Scientist: A lone tryptophan sits on a strand of our target, a bacterial RelE/StbE-family mRNA interferase toxin, just before a highly charged helix.

The target sequence is MQARWLRKALRNLEQAHDYIAKDDPEAAIRTALKIQVAVEQLVQFPLMGRVGRVKGTRELVIANTPYFVVYRLKDNTVEILRVLHTSRRYPD

The starting antibody Fv is VH: QVQLQQSGAELSKPGASVKMSCKASGYLFTLYFMHWIKQRPGQGLEWIGYILPYNGQTEYNQNFKDKATLTADKSSSTAYMELSSLTSEDSAVYYCAREYLSGLYWGQGTTLTVSS VL: DIQLTQSPSSLAVSAGDNVTMSCKSSQSLFDTEDGENDLAWYQQKPGQSPKLLIYWASNRYSGVPDRFTGSGSGTDFTLTISRVQVEDLAIYYCHQTYDPMTFGGGTKLEIK

A model of the two together, with the target as the first chain:
Amino acid sequence: MQARWLRKALRNLEQAHDYIAKDDPEAAIRTALKIQVAVEQLVQFPLMGRVGRVKGTRELVIANTPYFVVYRLKDNTVEILRVLHTSRRYPD
Amino acid sequence: QVQLQQSGAELSKPGASVKMSCKASGYLFTLYFMHWIKQRPGQGLEWIGYILPYNGQTEYNQNFKDKATLTADKSSSTAYMELSSLTSEDSAVYYCAREYLSGLYWGQGTTLTVSS
Amino acid sequence: DIQLTQSPSSLAVSAGDNVTMSCKSSQSLFDTEDGENDLAWYQQKPGQSPKLLIYWASNRYSGVPDRFTGSGSGTDFTLTISRVQVEDLAIYYCHQTYDPMTFGGGTKLEIK
């Protein structure tokens, strides 16, 4: 298994980082790293997220952050589709 | 301030390979895609591909997947592009560019001249 | 691939004129999930690298004069430069960020 970030998902992560960094640059880095580390765990344990709200997806809540990752399993790859704040409407 | 410092001009012969660099500063290098773009004299801009420095993930324009190889070194905040099997059509300015807010922030460019 | 067509390919105007240039996309650039158009505009002056002017179709990048205005949505986008100045001599490119990332062919602006 390998992870592949879709550009939308990385854009979500970048926007989340920048939002936090306006007030707390160190917290922004810690949050981005927590999400990236959690994605590395999905490579080892692809089923650790719950069945997602959108057909064919799974979702992983990122511990100690207000974020979750939407992903799918395709061709021996964990594809990272989105990084969303838990307050955001999804799949709007 | 974000800065992308590219390596100096290259003069190469047909059939050789060249590796150029792009050193990043002023932002979290691993978090953002690094793109590479080609511009031939008097011609427009052509996207080559990107790398995600965090894990080495790459994506290439179909026209370049047998031409370009993208790598990154997280410890030095440096992205690399290697061009192989050089021809005169590879003579161009090559830019690295960091993606942010659906925009690109460009380095100064590396001029490659391929002559026989 | 998403094709971007810029028009006109070149134009020459007097200082103080207003100019408008077009970028048309073969597919919609509106991202329904984020509510943004994934289109940017760049200015490339002679001998320089491109510089970001407009992101998300209409947002001016920091430090860009307000005489540069991006507009449009979906497939049709416009860059307008009001009261054109001599230093605006450049090639202007539009750019979309889906895979593969593509650029328009450019609009060359000359001041006469």
């Amino acid at each position: 298994m390998q992870a592949r970030w879709l550009r939308k998902a990385l854009r979500n992560l970048e926007q989340a980082h920048d939002y936090i960094a306006k007030d707390d640059p160190e917290a922004a880095i810690r949050t981005a790293l927590k999400i990236q580390v959690a994605v590395e765990q999905l490579v080892q344990f692809p089923l650790m997220g719950r069945v997602g709200r959108v057909k064919g997806t799974r979702e992983l809540v990122i511990a100690n952050t207000p974020y979750f990752v939407v992903y799918r399993l395709k061709d021996n790859t964990v594809e990272i589709l989105r990084v969303l704040h838990t307050s955001r409407r999804y799949p709007d | 301030q974000v800065q992308l410092q590219q390596s100096g001009a290259e003069l190469s012969k047909p059939g050789a390979s060249v590796k150029m660099s792009c050193k990043a500063s002023g932002y979290l290098f691993t978090l953002y895609f690094m793109h590479w773009i080609k511009q031939r004299p008097g011609q427009g801009l052509e996207w080559i591909g990107y790398i995600l420095p965090y894990n080495g993930q790459t994506e290439y324009n179909q026209n370049f997947k047998d031409k370009a190889t993208l790598t990154a070194d997280k410890s030095s905040s440096t992205a690399y592009m290697e061009l192989s099997s050089l021809t005169s059509e590879d003579s161009a300015v090559y830019y690295c560019a960091r993606e942010y807010l659906s925009g690109l922030y460009w380095g100064q460019g590396t001029t490659l001249t391929v002559s026989s | 691939d998403i094709q971007l067509t810029q028009s006109p390919s070149s134009l020459a105007v007097s200082a103080g004129d207003n100019v408008t240039m077009s970028c048309k996309s073969s597919q919609s650039l509106f991202d329904t999930e984020d509510g943004e158009n994934d289109l940017a505009w760049y200015q490339q002056k002679p001998g320089q690298s491109p510089k970001l002017l407009i992101y998300w179709a209409s947002n001016r990048y920091s430090g860009v004069p307000d005489r540069f205005t991006g507009s449009g949505s979906g497939t049709d986008f416009t860059l307008t430069i009001s009261r054109v100045q001599v230093e605006d001599l450049a090639i202007y490119y539009c750019h979309q960020t889906y895979d593969p990332m593509t650029f328009g062919g450019g609009t060359k602006l000359e001041i006469k």

How does the Fv meet this surface?

Colleague: All structures and outcomes here come from modelling, without experimental testing. Numbering runs sequentially along each chain, and residues without VH or VL are the target's. VH covers Trp5 and the neighbouring helices, while acidic VL residues face Lys8, Arg11, Arg82 and Arg88.

Scientist: What happens in round one, with VH Q57V, VL D34Y and VL T97Y?

Colleague: The set is predicted to be severely damaging. In the parent sequence, VH Gln57 hydrogen-bonds to the Trp5 backbone, VL Asp34 pairs with Lys8, Arg82 and Arg88, and VL Thr97 makes a backbone hydrogen bond with Arg7. The variant cannot be placed reliably. Lost charge pairing is one plausible cause.

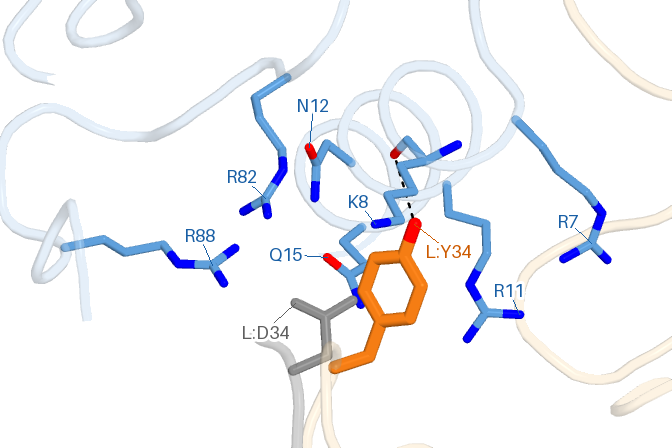
VL D34Y near Lys8, Arg82 and Arg88, with the old side chain gray, the new one orange and target residues blue. Dashes in these pictures mark polar contacts in a single prediction; a bond that most other predictions lack is treated as absent in the text.

Scientist: And VH Y54R, VH S102L and VL Y98F?

Colleague: They are predicted to be tolerated, without gain. In CDR-H2, VH Arg54 replaces tyrosine's hydrogen bond to Glu40 with a salt bridge and also bonds to Gln36. VH Leu102 loses serine's faint touch on Arg11, while VL Phe98 gains a backbone bond with Arg7. The parent sequence stays.

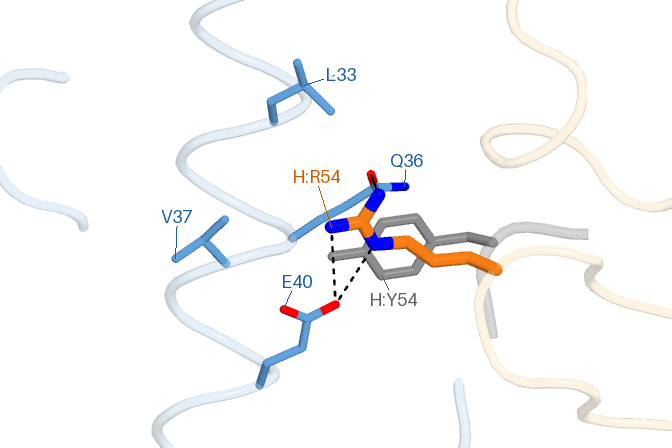
VH Y54R beside Gln36 and Glu40.

Scientist: What about VL D38E alone?

Colleague: That gives a better predicted binder and becomes the parent sequence. Both side chains form a salt bridge from CDR-L1 to Arg11. Glutamate is one methylene longer, so it may reach the arginine more comfortably.

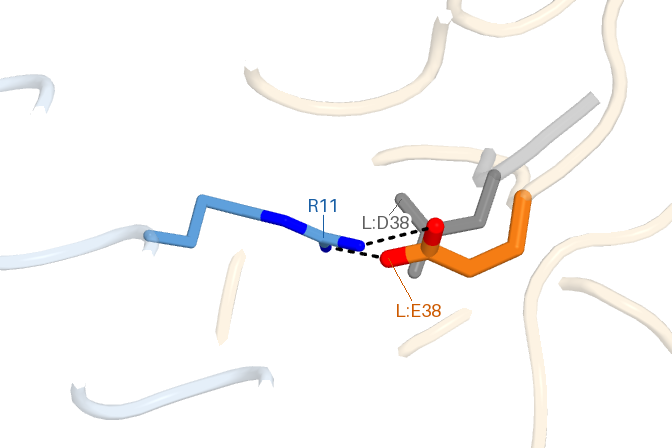
VL D38E with Arg11.

Scientist: Round four combines VH T30K, Y32H and Y54L.

Colleague: The combination is predicted to be advantageous, and all three carry forward. VH His32 adds a hydrogen bond to Glu14, where tyrosine only packed. VH Leu54 stays against Gln36 but gives up Glu40, and VH Lys30, like threonine, only grazes that helix. VH Tyr100 gains contact with Glu14, while VH Leu31 leaves Leu13 and His17. The histidine bond could help, but no substitution is isolated.

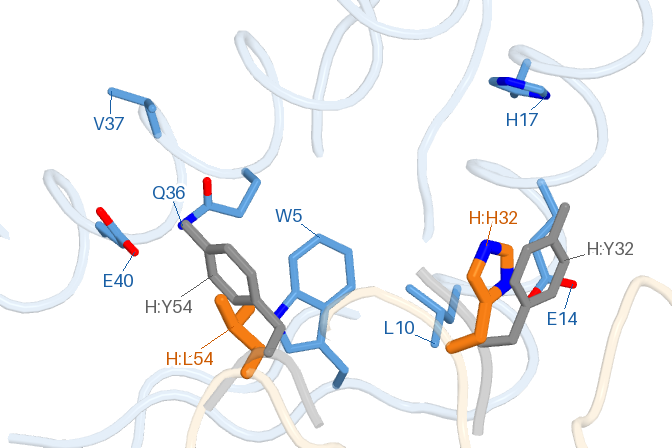
VH Y54L and Y32H, with Trp5, Glu14, Gln36 and Glu40.

Scientist: How does VH L28I fare?

Colleague: The prediction hardly moves. Isoleucine in CDR-H1 rests against Ile29, which leucine only brushed, but this hydrophobic contact apparently adds little. It is not kept.

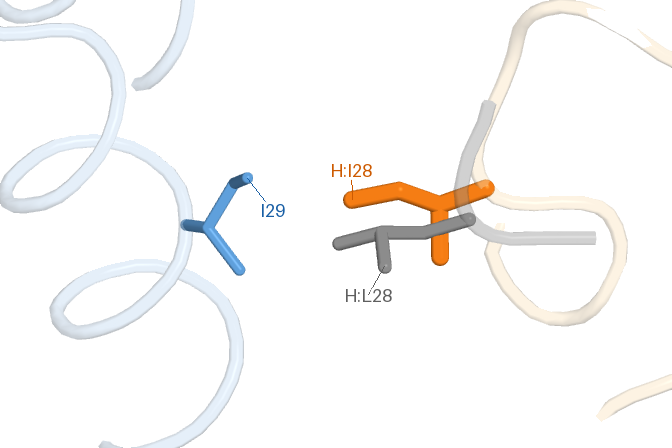
VH L28I beside Ile29.

Scientist: And VL L39F?

Colleague: It is predicted to be neutral and is left behind too. Neither side chain at this CDR-L1 position makes lasting contact with the target.

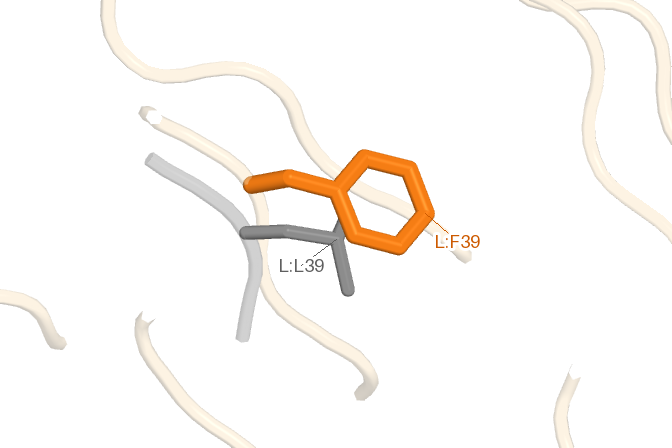
VL L39F, with no target residue close enough to show.

Scientist: Round seven brings VH N55L, VL E38K and VL D99P.

Colleague: This is a far poorer predicted binder, with no dependable placement. The parent's VH Asn55 bonds to the Ala3 backbone, VL Glu38 pairs with Arg11, and VL Asp99 with Arg7. The replacements cannot supply that chemistry, and lysine would probably repel Arg11.

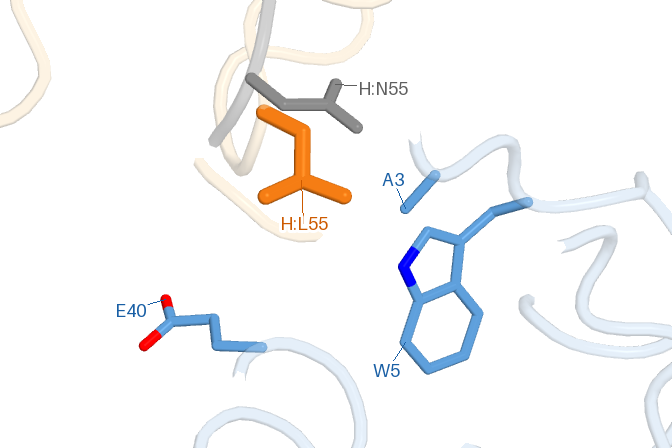
VH N55L near Ala3, Trp5 and Glu40.

Scientist: What of VH L31F, VL T97S and VL M101F?

Colleague: They are predicted to be tolerated, no more, so the parent sequence stands. VH Phe31 spreads beyond leucine's Gln36 contact to Leu13, Ala32 and Leu33. VL Ser97 keeps the backbone bond with Arg7, and VL Phe101 leans on that arginine, which methionine scarcely reached. However, VH Tyr50 and VL Asp99 lose Arg7, perhaps cancelling the gains.

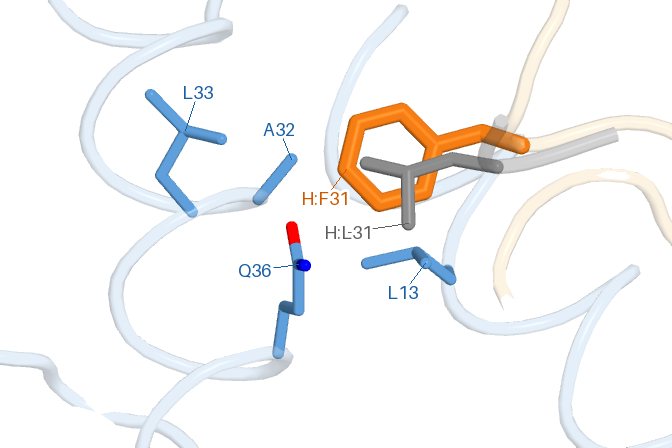
VH L31F among Leu13, Ala32, Leu33 and Gln36.

Scientist: Does VH L101V change anything?

Colleague: Predicted binding is about the same, and it is not adopted here. This CDR-H3 residue keeps its backbone bonds with Arg11 and Glu14, which need no particular side chain. Its packing shifts from Glu14 to Arg11, retaining Gln15.

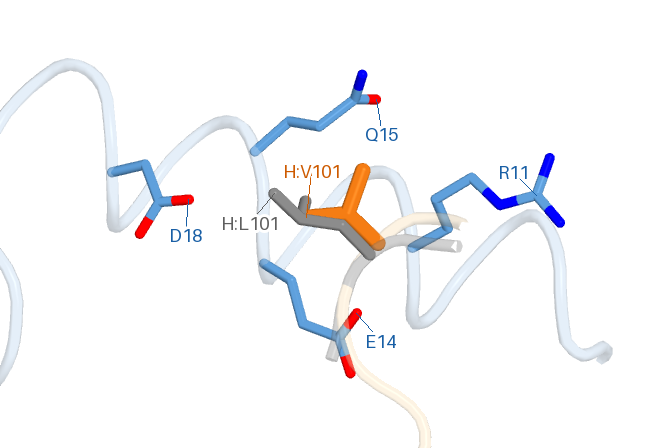
VH L101V near Arg11, Glu14 and Gln15.

Scientist: Suppose VH L101V comes with VH F33L and Y100G?

Colleague: A better predicted binder results, and it becomes the parent sequence. VH Leu33 keeps phenylalanine's contacts with Arg7 and Leu10 but releases Trp5. VH Gly100 all but loses tyrosine's packing on Glu14, and VH Arg98 now forms a salt bridge there, perhaps because the ring is gone. VH Val101 lies against Arg11, Glu14 and Gln15. VH Leu31 regains Leu13, while VH Tyr50 loses Arg7. Valine alone was neutral, so the gain probably involves one or both of the other substitutions.

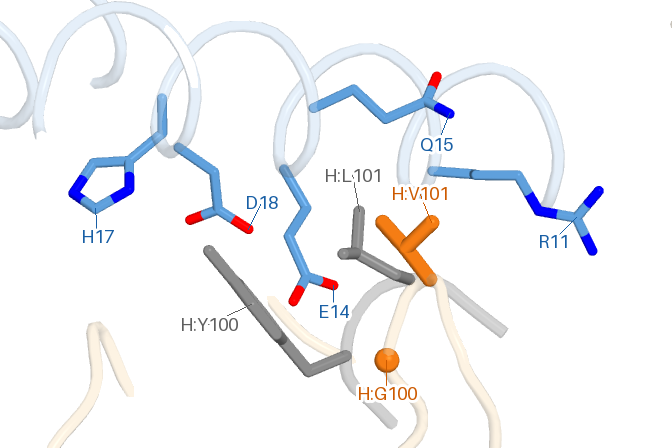
VH L101V and Y100G, with Arg11, Glu14 and Gln15.

Scientist: What does VH K30N do?

Colleague: It is predicted to be tolerated, but is not retained. VH Lys30 now hydrogen-bonds to Gln36, whereas the shorter asparagine makes no stable contact. That bond seems dispensable.

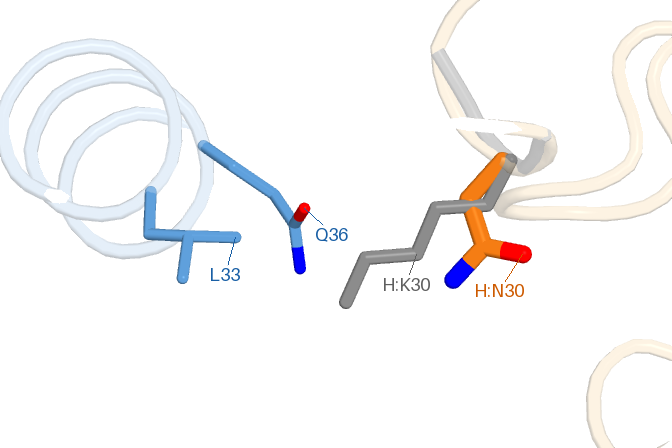
VH K30N near Leu33 and Gln36.

Scientist: Round twelve has VH H32L, H35Q and Q57E.

Colleague: Heavy damage is predicted, and no convincing complex emerges. In the parent sequence, VH His32 rests on Glu14, VH His35 grazes Arg7, and VH Gln57 lies along Arg4 and Trp5. Glutamate lacks glutamine's hydrogen-bond donor, which might matter at the Trp5 backbone, though either histidine substitution could be responsible.

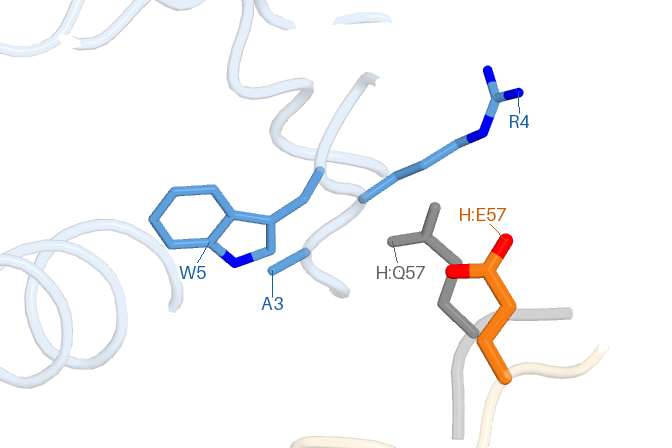
VH Q57E beside Ala3, Arg4 and Trp5.

Scientist: How about VH L31F and VL T97S with VH G100R?

Colleague: Predicted binding stays level, and so the parent sequence remains. VH Phe31 adds Ala32 and Leu33 contacts, and VL Ser97 adds a bond to Arg11. VH Arg100 pairs with Glu14 and Asp18, but VH Arg98 loses Glu14, so one arginine may merely substitute for another.

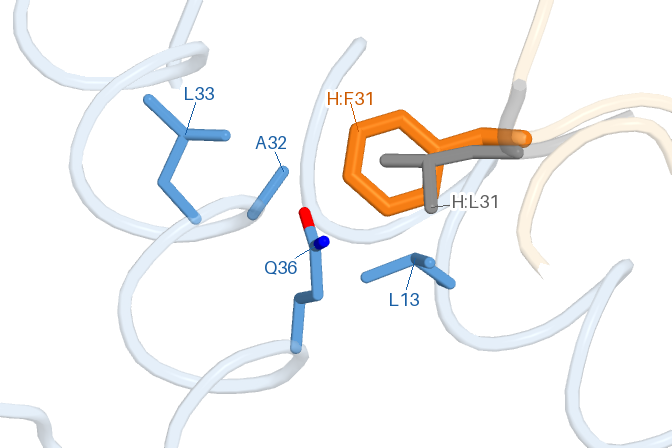
VH L31F against Leu13, Ala32, Leu33 and Gln36.

Scientist: And VH H32Y, VH L33M and VL T97E?

Colleague: They make a much poorer predicted binder. VH Tyr32 keeps Glu14 and adds bonds to His17 and Asp18, VH Met33 preserves leucine's contacts, and VL Glu97 gains a salt bridge to Arg11. Elsewhere, VH Leu31 loses Leu13 and VH Asn55 loses Ala3. These contacts do not readily explain so large a drop.

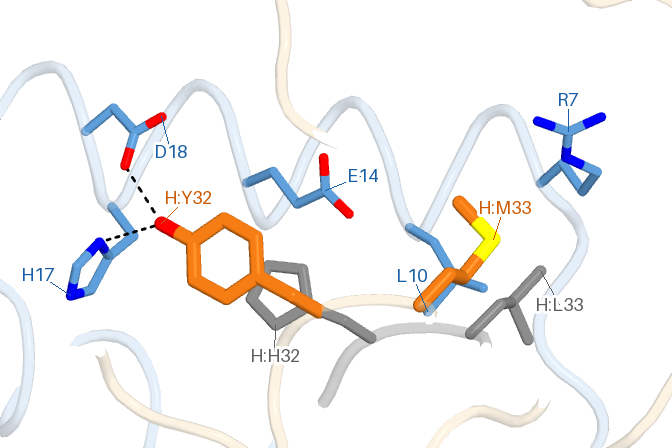
VH L33M and H32Y, with Arg7, Leu10, Glu14, His17 and Asp18.

Scientist: What follows from VH Q57S, VL Y98E and VL D99K?

Colleague: The trio is predicted to be damaging. None of the new residues holds contact with the target. Serine seems too short to replace glutamine along Arg4 and Trp5. In CDR-L3, tyrosine's light touch on Arg7 disappears, as does aspartate's salt bridge.

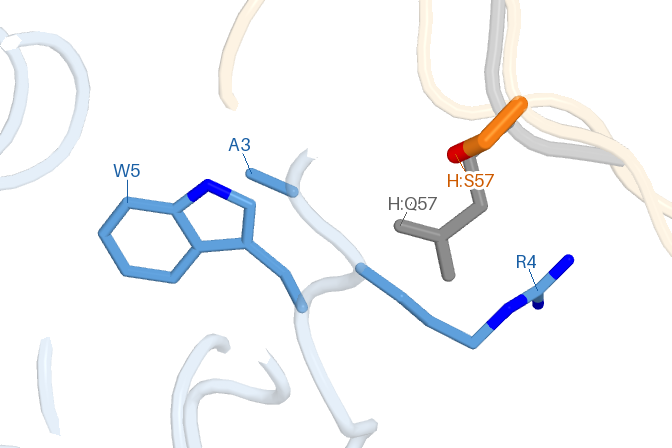
VH Q57S near Ala3, Arg4 and Trp5.

Scientist: And VH L33W, VH Q57D and VL D99Y?

Colleague: That is predicted to be very damaging, leaving the binding position uncertain. Tryptophan may crowd the space leucine fills by Arg7 and Leu10. Aspartate lacks glutamine's reach and donor group, and tyrosine cannot form the Arg7 salt bridge.

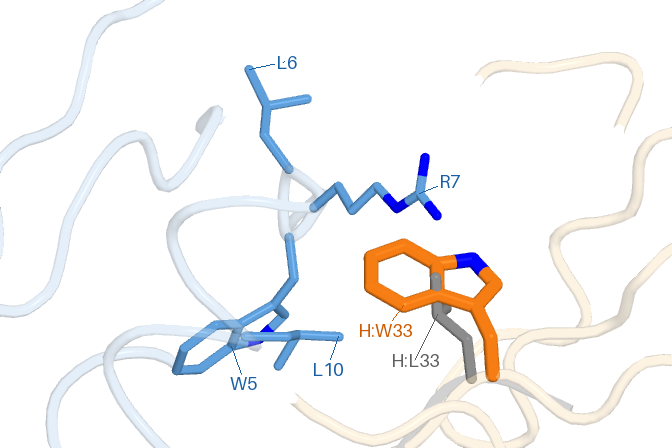
VH L33W among Trp5, Leu6, Arg7 and Leu10.

Scientist: Which design comes out best overall?

Colleague: The one from round ten, a far better predicted binder than the start, with a confidently modelled interface. It carries VH T30K, Y32H, F33L, Y54L, Y100G and L101V, plus VL D38E.

Its sequence is VH: QVQLQQSGAELSKPGASVKMSCKASGYLFKLHLMHWIKQRPGQGLEWIGYILPLNGQTEYNQNFKDKATLTADKSSSTAYMELSSLTSEDSAVYYCAREGVSGLYWGQGTTLTVSS VL: DIQLTQSPSSLAVSAGDNVTMSCKSSQSLFDTEDGENELAWYQQKPGQSPKLLIYWASNRYSGVPDRFTGSGSGTDFTLTISRVQVEDLAIYYCHQTYDPMTFGGGTKLEIK

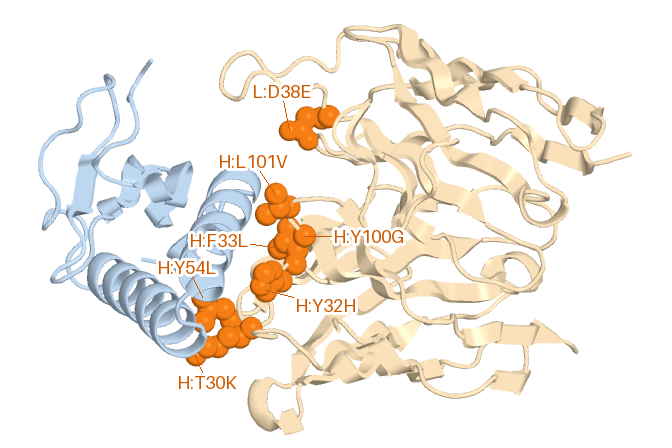
The final complex, with the target pale blue, the binder pale orange and side chains differing from the start as orange spheres.

Scientist: So what does this target want?

Colleague: The predictions favor acids facing its basic residues: VL Asp31, Glu33 and Asp34 around Lys8, Arg82 and Arg88, VH Glu99 and VL Asp99 at Arg7, VH Glu59 at Arg4, and VL Glu38 at Arg11, the only gain traced to one substitution. They favor leucines at VH 31, 33, 52 and 54 over Trp5, Leu10, Leu13 and Gln36. Around Glu14, they favor VH His32 and Arg98, with small VH Gly100 and Val101, while the amides of VH Asn55 and Gln57 bond to the strand's backbone.

They argue against removing or reversing the VL acids, or replacing VH Gln57, although those substitutions always come with others. Extra contacts alone, as with VH Ile28, need not improve predicted binding.